Scientist: One arginine stands out on our target, elongation factor Tu from Kosakonia: it sits on a strand, where the antibody's light chain meets it with both a salt bridge and backbone hydrogen bonds.

The target sequence is: MRKIYASIKLLDKENGGRASPIPPVQFRCLLLFAGVKELSAYPYDCRIFFEEGDKGVDPGEEIDNVPIAFLSPEKIFPYIQVGTSFTIRDGKIIGDGVITSIDSCI

The starting antibody Fv is: VH: QVHLQQSGAELLRPGTSVKMSCKASGYTFTNYFIGWTKQRPGHGLEWIGDIYPGYDYINYNEKFKGKATLTADKSSSTAYMQFSSLTSEDSAIYYCARTTMIDGRYLITDYWGQGTSVTVSS VL: DIILTQDELSNPVTSGESVSISCRSSKSLYHEVFGNELNWFLQRPGQSPQLLIYLASKRFSGVSDRFSGSGSGTDFTLEISRVKAEDVGVYYCQQSLYFPPTFGGGTKLEIK

Folding the sequences together gives this model.
């Protein structure tokens, strides 16, 4: 199952982020890989999904090892690696992240 | 047990607005989505949007953006949907329903309210 | 938006028979992480919908083992064995993989 793990950091409200936490459920959002030439033209649909017992992520908080799956993994996985950065979008930029590990096993 | 009690039937004039309610009981209100679905004869079921109460996390079907407004009141465990600028096309039964997480990752819609009938007279 | 197509049943069903209800998706509903996000609901006359099957094949708690779901990708089937009077109503498939979630047009089950 192809997924990444990432360290993510949310903007606080004062810097244009969300006013409330991301809830501890599947969170649909878009990731933009501005530094990856093949992927930089538009953002990609994904789900951030939390493990059982996890808490949500507060504005301004950084959290490690968060699993993320893409709706179109075949378009993305050839061009990403550990250390690849991205912005997180849900109607607006709400944060950013960096890939910390990649599970490419199908 | 889980129960969703919806507000009563509405008879309304075109161009007005309506706000309907969905009161939850038997579970922790802030831990689940409440979604809204329109049922109109001959048009099946249409998903309007959902809200994760207390988390300003609201998702709308693009078709209903600007038309529907979803809110929730944690203190009364009640979700609301407001429709604006009513037309005869808005005459329908509107359901609220709860979405729960199973196995830590799968979202399923498991319980539905009884529906609110809205009639917009011309 | 994803279109789900459900065929009509051509005739009322005899009590005790088995019936199959089809649902076809305009796009594959299989995902390697999330599975087949295709659900089945029953709406009995005068009632709200109720969940029968999720993830294409998993029965919801309390649902009779006379109901079984199968299929993957674009083609899905709900099987109802030994149909009873209480099974009368409209059966809807729903996909939840792609946003927005969408429903099929429904398949009416009647007993003669």
């Amino acid at each position: 199952m192809r997924k990444i793990y990432a360290s993510i950091k949310l903007l606080d409200k004062e810097n244009g982020g969300r006013a409330s936490p991301i809830p501890p459920v599947q969170f649909r959002c878009l990731l933009l890989f501005a530094g990856v030439k093949e992927l930089s033209a538009y953002p990609y649909d994904c789900r951030i999904f939390f493990e059982e017992g996890d808490k949500g992520v507060d504005p301004g908080e950084e959290i490690d090892n968060v699993p993320i799956a893409f709706l179109s993994p075949e378009k993305i996985f050839p061009y990403i690696q550990v250390g690849t950065s991205f912005t997180i979008r849900d109607g607006k930029i709400i944060g950013d992240g960096v890939i910390t590990s990649i599970d490419s096993c199908i | 047990q889980v129960h969703l009690q919806q507000s009563g039937a509405e008879l309304l004039r075109p161009g007005t607005s309506v706000k309907m309610s969905c009161k939850a009981s038997g579970y922790t209100f802030t831990n689940y989505f409440i979604g809204w679905t329109k049922q109109r004869p001959g048009h099946g079921l249409e998903w309007i949007g959902d809200i994760y109460p207390g988390y300003d996390y609201i998702n709308y079907n693009e078709k209903f953006k600007g038309k529907a407004t979803l809110t929730a009141d944690k203190s009364s465990s009640t979700a609301y949907m407001q429709f604006s600028s009513l037309t005869s096309e808005d005459s329908a039964i509107y359901y609220c329903a709860r979405t729960t997480m199973i196995d830590g990752r799968y979202l399923i819609t498991d319980y539905w309210g009884q529906g609110t009938s809205v009639t917009v007279s011309s | 938006d994803i279109i789900l197509t459900q065929d009509e049943l051509s005739n009322p069903v005899t009590s005790g028979e088995s019936v199959s209800i089809s649902c076809r998706s305009s796009k594959s509903l299989y995902h390697e992480v999330f599975g087949n996000e295709l659900n089945w609901f029953l709406q009995r006359p005068g009632q709200s919908p109720q969940l029968l099957i999720y993830l294409a094949s998993k029965r919801f708690s309390g649902v009779s083992d006379r109901f079984s779901g199968s299929g993957s990708g674009t083609d899905f089937t709900l099987e109802i064995s030994r149909v009873k009077a209480e099974d009368v109503g409209v059966y809807y498939c729903q996909q939840s993989l792609y946003f927005p979630p969408t429903f099929g047009g429904g398949t009416k089950l009647e007993i003669k």

How should I picture the interface?

Colleague: Every structure and outcome here is computed, and none comes from an assay. Numbering runs sequentially along each chain. That arginine is target Arg47, paired with light-chain Glu37. Light-chain CDR1 also reaches target Arg2 and Phe70, while heavy-chain CDR2 lies against the target's proline-rich loop around Pro23.

Scientist: What do heavy-chain Tyr106Asn and light-chain Tyr98Ser do?

Colleague: They leave predicted binding about unchanged, so the starting design remains the current lead. Heavy-chain position 106 only grazes target Gln26 either way. Light-chain Ser98 gives up most of the tyrosine's packing on target Leu71, apparently at little cost.

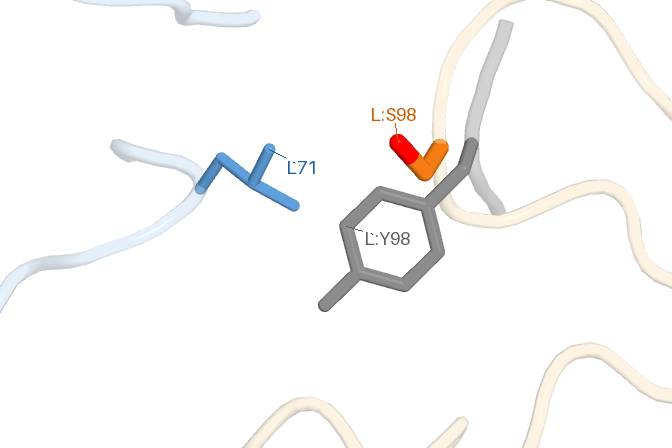
Light-chain Tyr98Ser beside target Leu71, with the old side chain gray, the new one orange and target residues blue. Throughout, dashed lines are the polar contacts of just the one model drawn; only those that persist from model to model count as bonds in the text.

Scientist: And heavy-chain Tyr57Trp with Arg105Pro?

Colleague: That pair scores far below the lead. Originally, Tyr57 rests on target Pro23 and Phe27 and hydrogen-bonds to the Arg28 backbone, while the binder's Arg105 backbone bonds to target Gln26. The variant has no reliable placement, so crowding by tryptophan or distortion of CDR3 by proline can only be guesses.

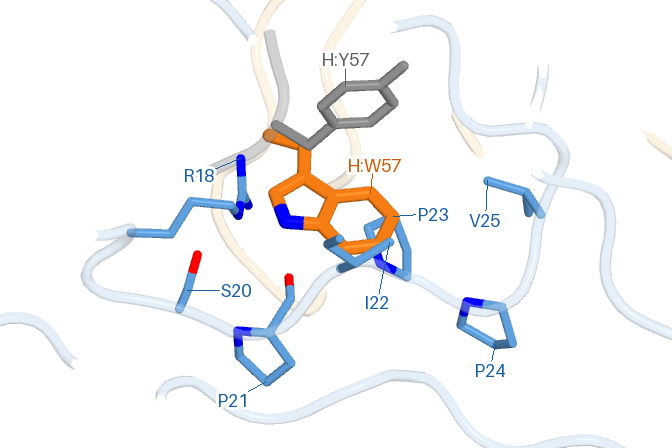
Heavy-chain Tyr57Trp overlaid on the earlier pose, with target Arg18 and Ser20 through Val25.

Scientist: What about heavy-chain Asp56Gln and Gly104Tyr?

Colleague: Predicted binding holds steady, and neither is kept. Position 56 loses a backbone hydrogen bond to target Arg18, while Tyr104 adds packing against target Glu51 and Glu52. These may cancel, or both may matter little.

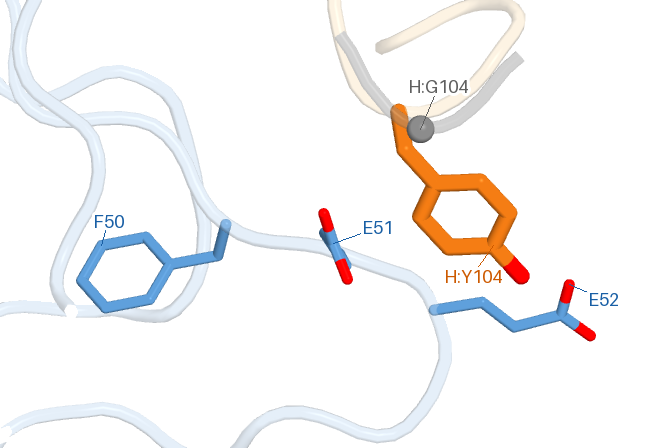
Heavy-chain Gly104Tyr near target Phe50, Glu51 and Glu52.

Scientist: How do light-chain Glu32Asp and Phe99Leu fare?

Colleague: Together they are predicted to boost binding, and this becomes the current lead. The shorter Asp32 keeps both the salt bridge to target Arg2 and the hydrogen bond to its backbone. Leu99, in CDR3, settles against target Arg28, which phenylalanine only brushed. Either substitution could be responsible.

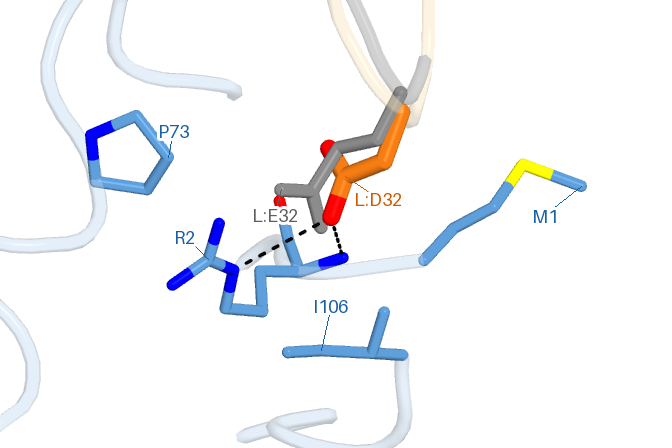
Light-chain Glu32Asp with target Met1, Arg2, Pro73 and Ile106.

Scientist: Suppose we add heavy-chain Phe33Trp and light-chain Asp32Ile.

Colleague: The variant is predicted to bind more weakly, so both are dropped. Trp33 covers target Val25 as phenylalanine did. Ile32 touches target Arg2 but offers neither a charge nor a side-chain hydrogen bond, and neighboring light-chain residues lose some packing. Those losses seem the likelier cause.

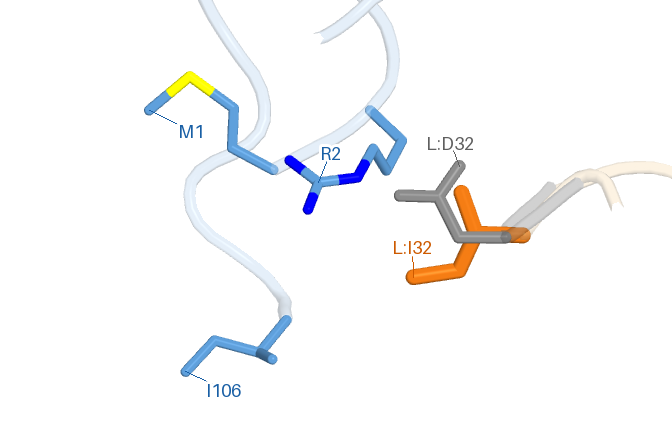
Light-chain Asp32Ile with target Met1, Arg2 and Ile106.

Scientist: What happens with light-chain His31Arg and Asp32Tyr?

Colleague: They score far below the current lead. In the lead, His31 hydrogen-bonds to the target's Phe70 backbone and leans on Leu71, while Asp32 pairs with target Arg2. The variant's position is too uncertain to read contacts from, though two bulkier residues and a lost acid plausibly disrupt this loop's fit.

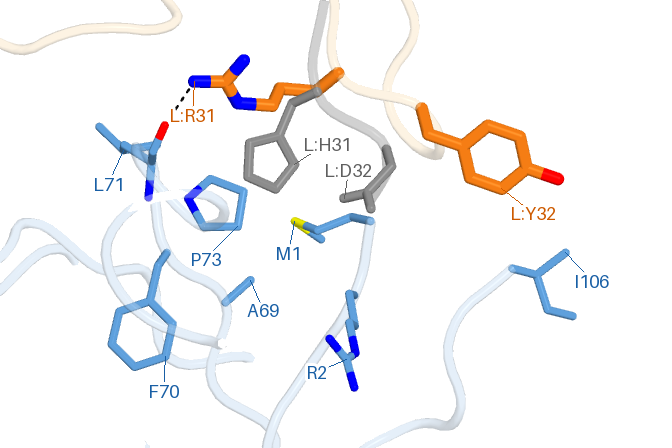
Light-chain His31Arg and Asp32Tyr near target Met1, Arg2, Phe70 and Leu71.

Scientist: And heavy-chain Met101Phe with Leu107Tyr, in CDR3?

Colleague: This round scores level with the lead, which stays. Phe101 reaches target Gln26, where methionine had no stable contact, and Tyr107 lies against Gln26 as leucine did. Extra packing here brings no evident reward.

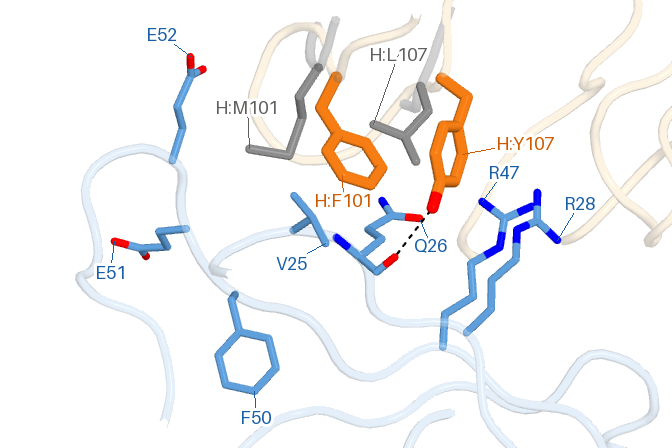
Heavy-chain Met101Phe and Leu107Tyr around target Val25, Gln26, Arg28 and Glu51.

Scientist: What of heavy-chain Phe33Met and light-chain Tyr98Phe?

Colleague: The pair is predicted to diminish binding and is set aside. Light-chain Phe98 keeps the contact with target Leu71, but heavy-chain Met33 loses hold of target Val25. A flexible chain may cover that valine less well than a flat ring.

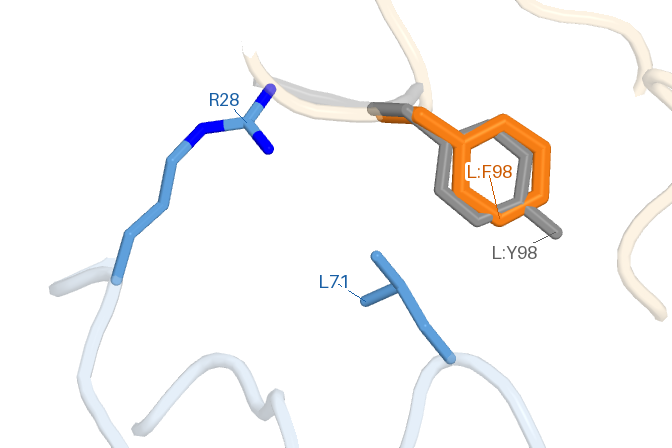
Light-chain Tyr98Phe with target Arg28 and Leu71.

Scientist: How about heavy-chain Ile102Pro and light-chain Leu99Phe?

Colleague: Predicted binding hardly moves, and the lead stands. Heavy-chain position 102 makes no lasting contact either way. Light-chain Phe99 loses leucine's packing on target Arg28, which suggests that contact is dispensable.

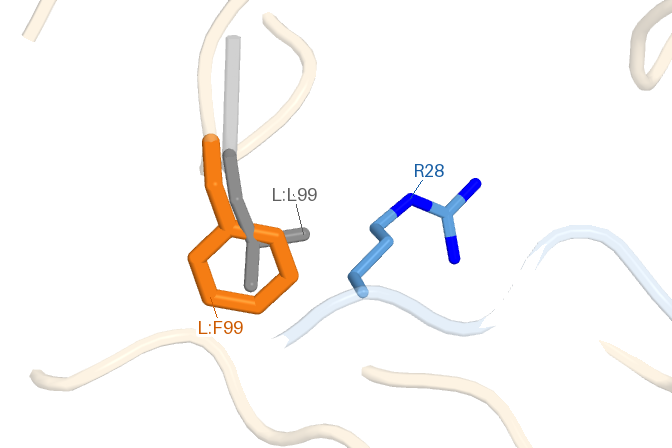
Light-chain Leu99Phe beside target Arg28.

Scientist: What do heavy-chain Tyr57Ile and Leu107Ile do?

Colleague: They are predicted to diminish binding sharply. Ile107 still touches target Gln26, and Ile57 still meets target Pro23 and Phe27, but the hydrogen bond to the Arg28 backbone is gone. Heavy-chain Tyr55 also loses contacts with target Arg18 and Pro24. Hydrophobic packing alone seems insufficient at position 57.

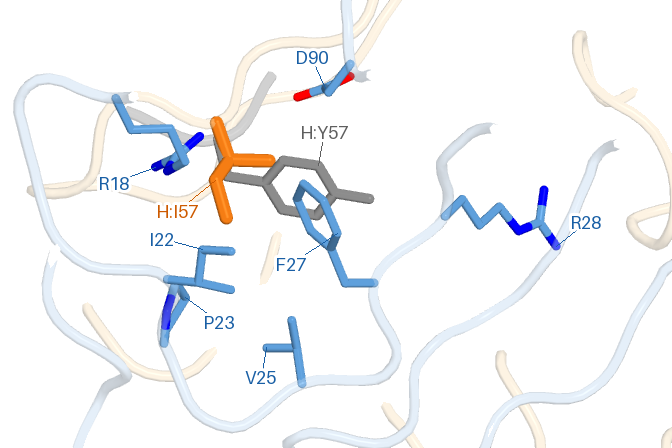
Heavy-chain Tyr57Ile among target Pro23, Val25, Phe27 and Arg28.

Scientist: And light-chain His31Asn with Ser96Thr?

Colleague: That design is predicted to bind much more weakly. Asn31 loses histidine's contacts with target Phe70 and Leu71, and Thr96 loses a backbone hydrogen bond to target Arg47. The salt bridge from light-chain Asp32 to target Arg2 disappears too. Both light-chain loops seem disturbed, and blame cannot be divided.

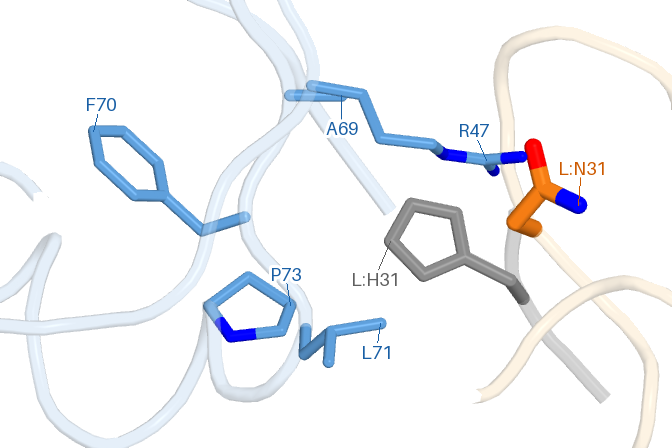
Light-chain His31Asn near target Arg47, Ala69, Phe70 and Leu71.

Scientist: What follows from heavy-chain Tyr55Phe and light-chain Leu99Gln?

Colleague: They score below the current lead. Heavy-chain Phe55 still lies along target Pro21 through Pro24, and light-chain Gln99 still meets target Arg28. Light-chain Leu97 loses its backbone bond to that arginine, but the contacts offer no firm explanation.

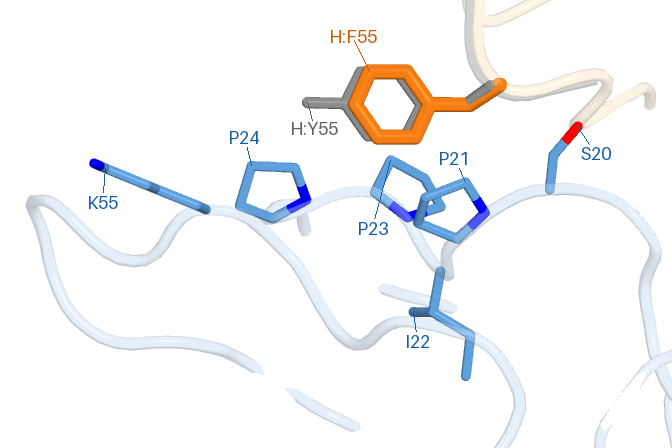
Heavy-chain Tyr55Phe along target Ser20 through Pro24.

Scientist: What about heavy-chain Tyr57Phe with light-chain Leu99Phe?

Colleague: A large drop in binding is predicted. Light-chain Phe99 touches target Arg28 here. Heavy-chain Phe57 preserves the packing on target Pro23 and Phe27 but cannot hydrogen-bond to the Arg28 backbone. Since Leu99Phe is tolerated in an earlier round, the missing hydroxyl is the main suspect.

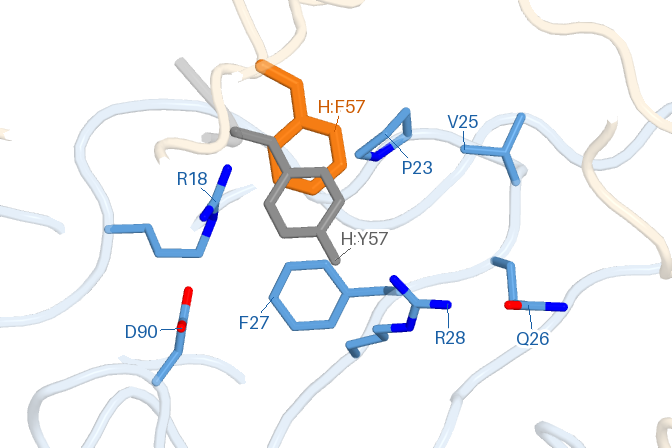
Heavy-chain Tyr57Phe with target Pro23, Phe27 and Arg28.

Scientist: And heavy-chain Arg105Leu with light-chain Leu99Phe?

Colleague: This one is predicted to bind more weakly than the lead. Heavy-chain Leu105 keeps the backbone bond to target Gln26 and adds packing on target Phe49. However, light-chain Phe99 only skims target Arg28, and light-chain Ser96 and Leu97 lose their backbone bonds to it. The new packing apparently does not compensate.

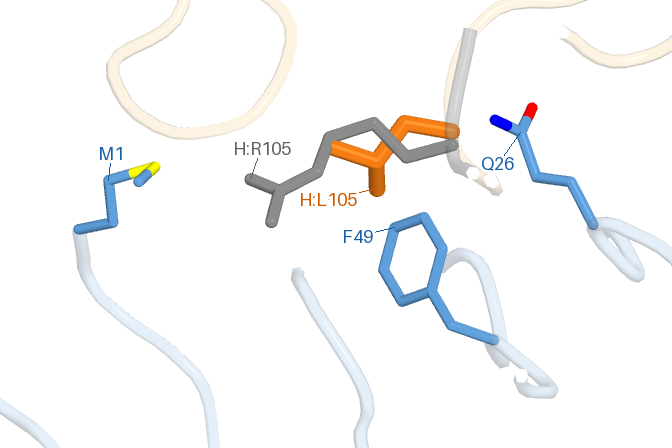
Heavy-chain Arg105Leu with target Met1, Gln26 and Phe49.

Scientist: How do heavy-chain Tyr32Phe and light-chain Asp32Leu compare?

Colleague: They score far below the current lead. The heavy-chain position has no consistent target contact in either form. Light-chain Leu32 keeps touching target Met1 but forfeits both polar links to Arg2. As with isoleucine, a hydrophobic residue seems a poor partner for that arginine.

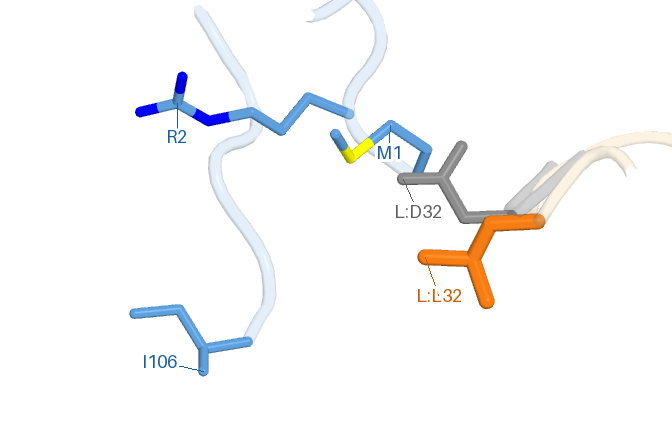
Light-chain Asp32Leu with target Met1, Arg2 and Ile106.

Scientist: What do heavy-chain Met101Asp and Leu107Tyr give?

Colleague: They are predicted to boost binding, and both enter the current lead. Tyr107 retains leucine's packing on target Gln26 and adds a hydrogen bond to its backbone. Position 101 has no stable target contact before or after. Tyr107 lacks that bond in the round with Phe101, so Asp101 may help indirectly, perhaps by shaping the loop.

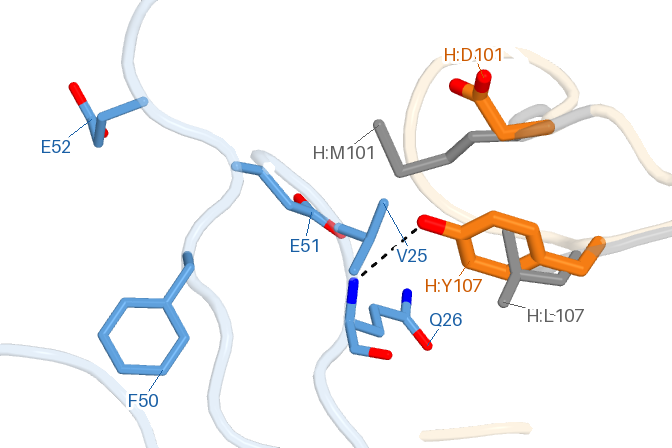
Heavy-chain Leu107Tyr and Met101Asp around target Val25, Gln26 and Glu51.

Scientist: And light-chain Tyr30Asp with Tyr98Phe?

Colleague: This design scores above the lead and replaces it. Position 30 makes no lasting target contact, and Phe98 rests on target Leu71 as tyrosine did. The changes lie elsewhere: heavy-chain Asp50 gains a salt bridge to target Arg28, and heavy-chain Tyr106 bonds to the target's Pro24 backbone and covers Val25. Backbone bonds from heavy-chain Arg105 to target Gln26, and from light-chain Ser96 and Leu97 to target Arg28, are lost. The exchange looks favorable, though how the substitutions cause it is unclear.

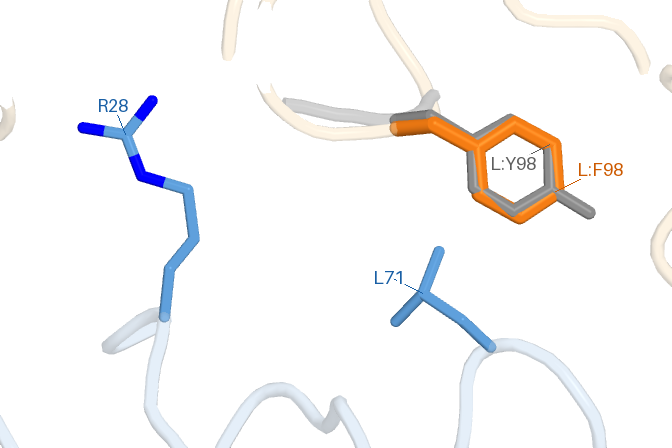
Light-chain Tyr98Phe with target Arg28 and Leu71.

Scientist: What about heavy-chain Phe33Arg and Tyr52Phe?

Colleague: Binding is predicted to be far weaker. Phe52 keeps its contacts with target Pro23 and Val25, while Arg33 trades packing on Val25 for a bond to the target's Gln26 backbone. The new contacts of heavy-chain Asp50 and Tyr106 vanish, and the older backbone bonds return. A positive charge so near target Arg28 may be unwelcome.

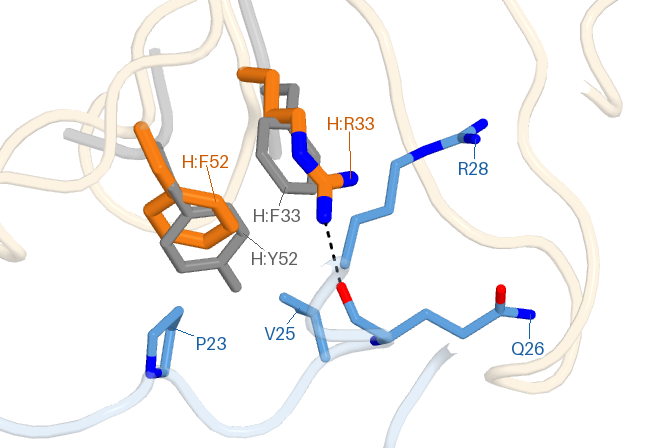
Heavy-chain Tyr52Phe and Phe33Arg with target Pro23, Val25, Gln26 and Arg28.

Scientist: Which design comes out best overall?

Colleague: The one carrying heavy-chain Met101Asp and Leu107Tyr with light-chain Tyr30Asp, Glu32Asp, Tyr98Phe and Phe99Leu. It scores far above the start, and its interface is predicted with confidence.

Its sequence is: VH: QVHLQQSGAELLRPGTSVKMSCKASGYTFTNYFIGWTKQRPGHGLEWIGDIYPGYDYINYNEKFKGKATLTADKSSSTAYMQFSSLTSEDSAIYYCARTTDIDGRYYITDYWGQGTSVTVSS VL: DIILTQDELSNPVTSGESVSISCRSSKSLDHDVFGNELNWFLQRPGQSPQLLIYLASKRFSGVSDRFSGSGSGTDFTLEISRVKAEDVGVYYCQQSLFLPPTFGGGTKLEIK

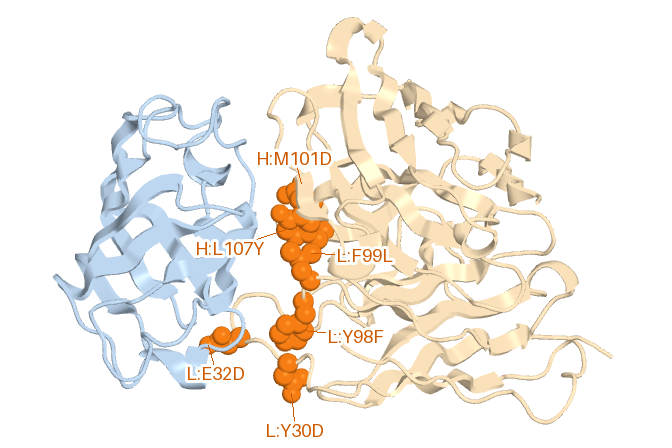
The final complex, with the target pale blue, the binder pale orange and side chains that differ from the start as orange spheres.

Scientist: So what does this target want from a binder?

Colleague: The predictions favor acids facing its arginines: light-chain Asp32 at target Arg2, light-chain Glu37 at Arg47, and heavy-chain Asp50 at Arg28. They favor aromatic rings along target Pro21 through Val25, supplied by heavy-chain Phe33, Tyr52 and Tyr55. They also favor side chains that both pack and hydrogen-bond to the target's backbone: heavy-chain Tyr57 at Arg28, Tyr106 at Pro24 and Tyr107 at Gln26, and light-chain His31 at Phe70.

Because substitutions come in pairs, individual effects remain inferences. Still, the predictions argue against hydrophobic residues at light-chain position 32, replacing light-chain His31 or heavy-chain Phe33, and removing the hydroxyl of heavy-chain Tyr57.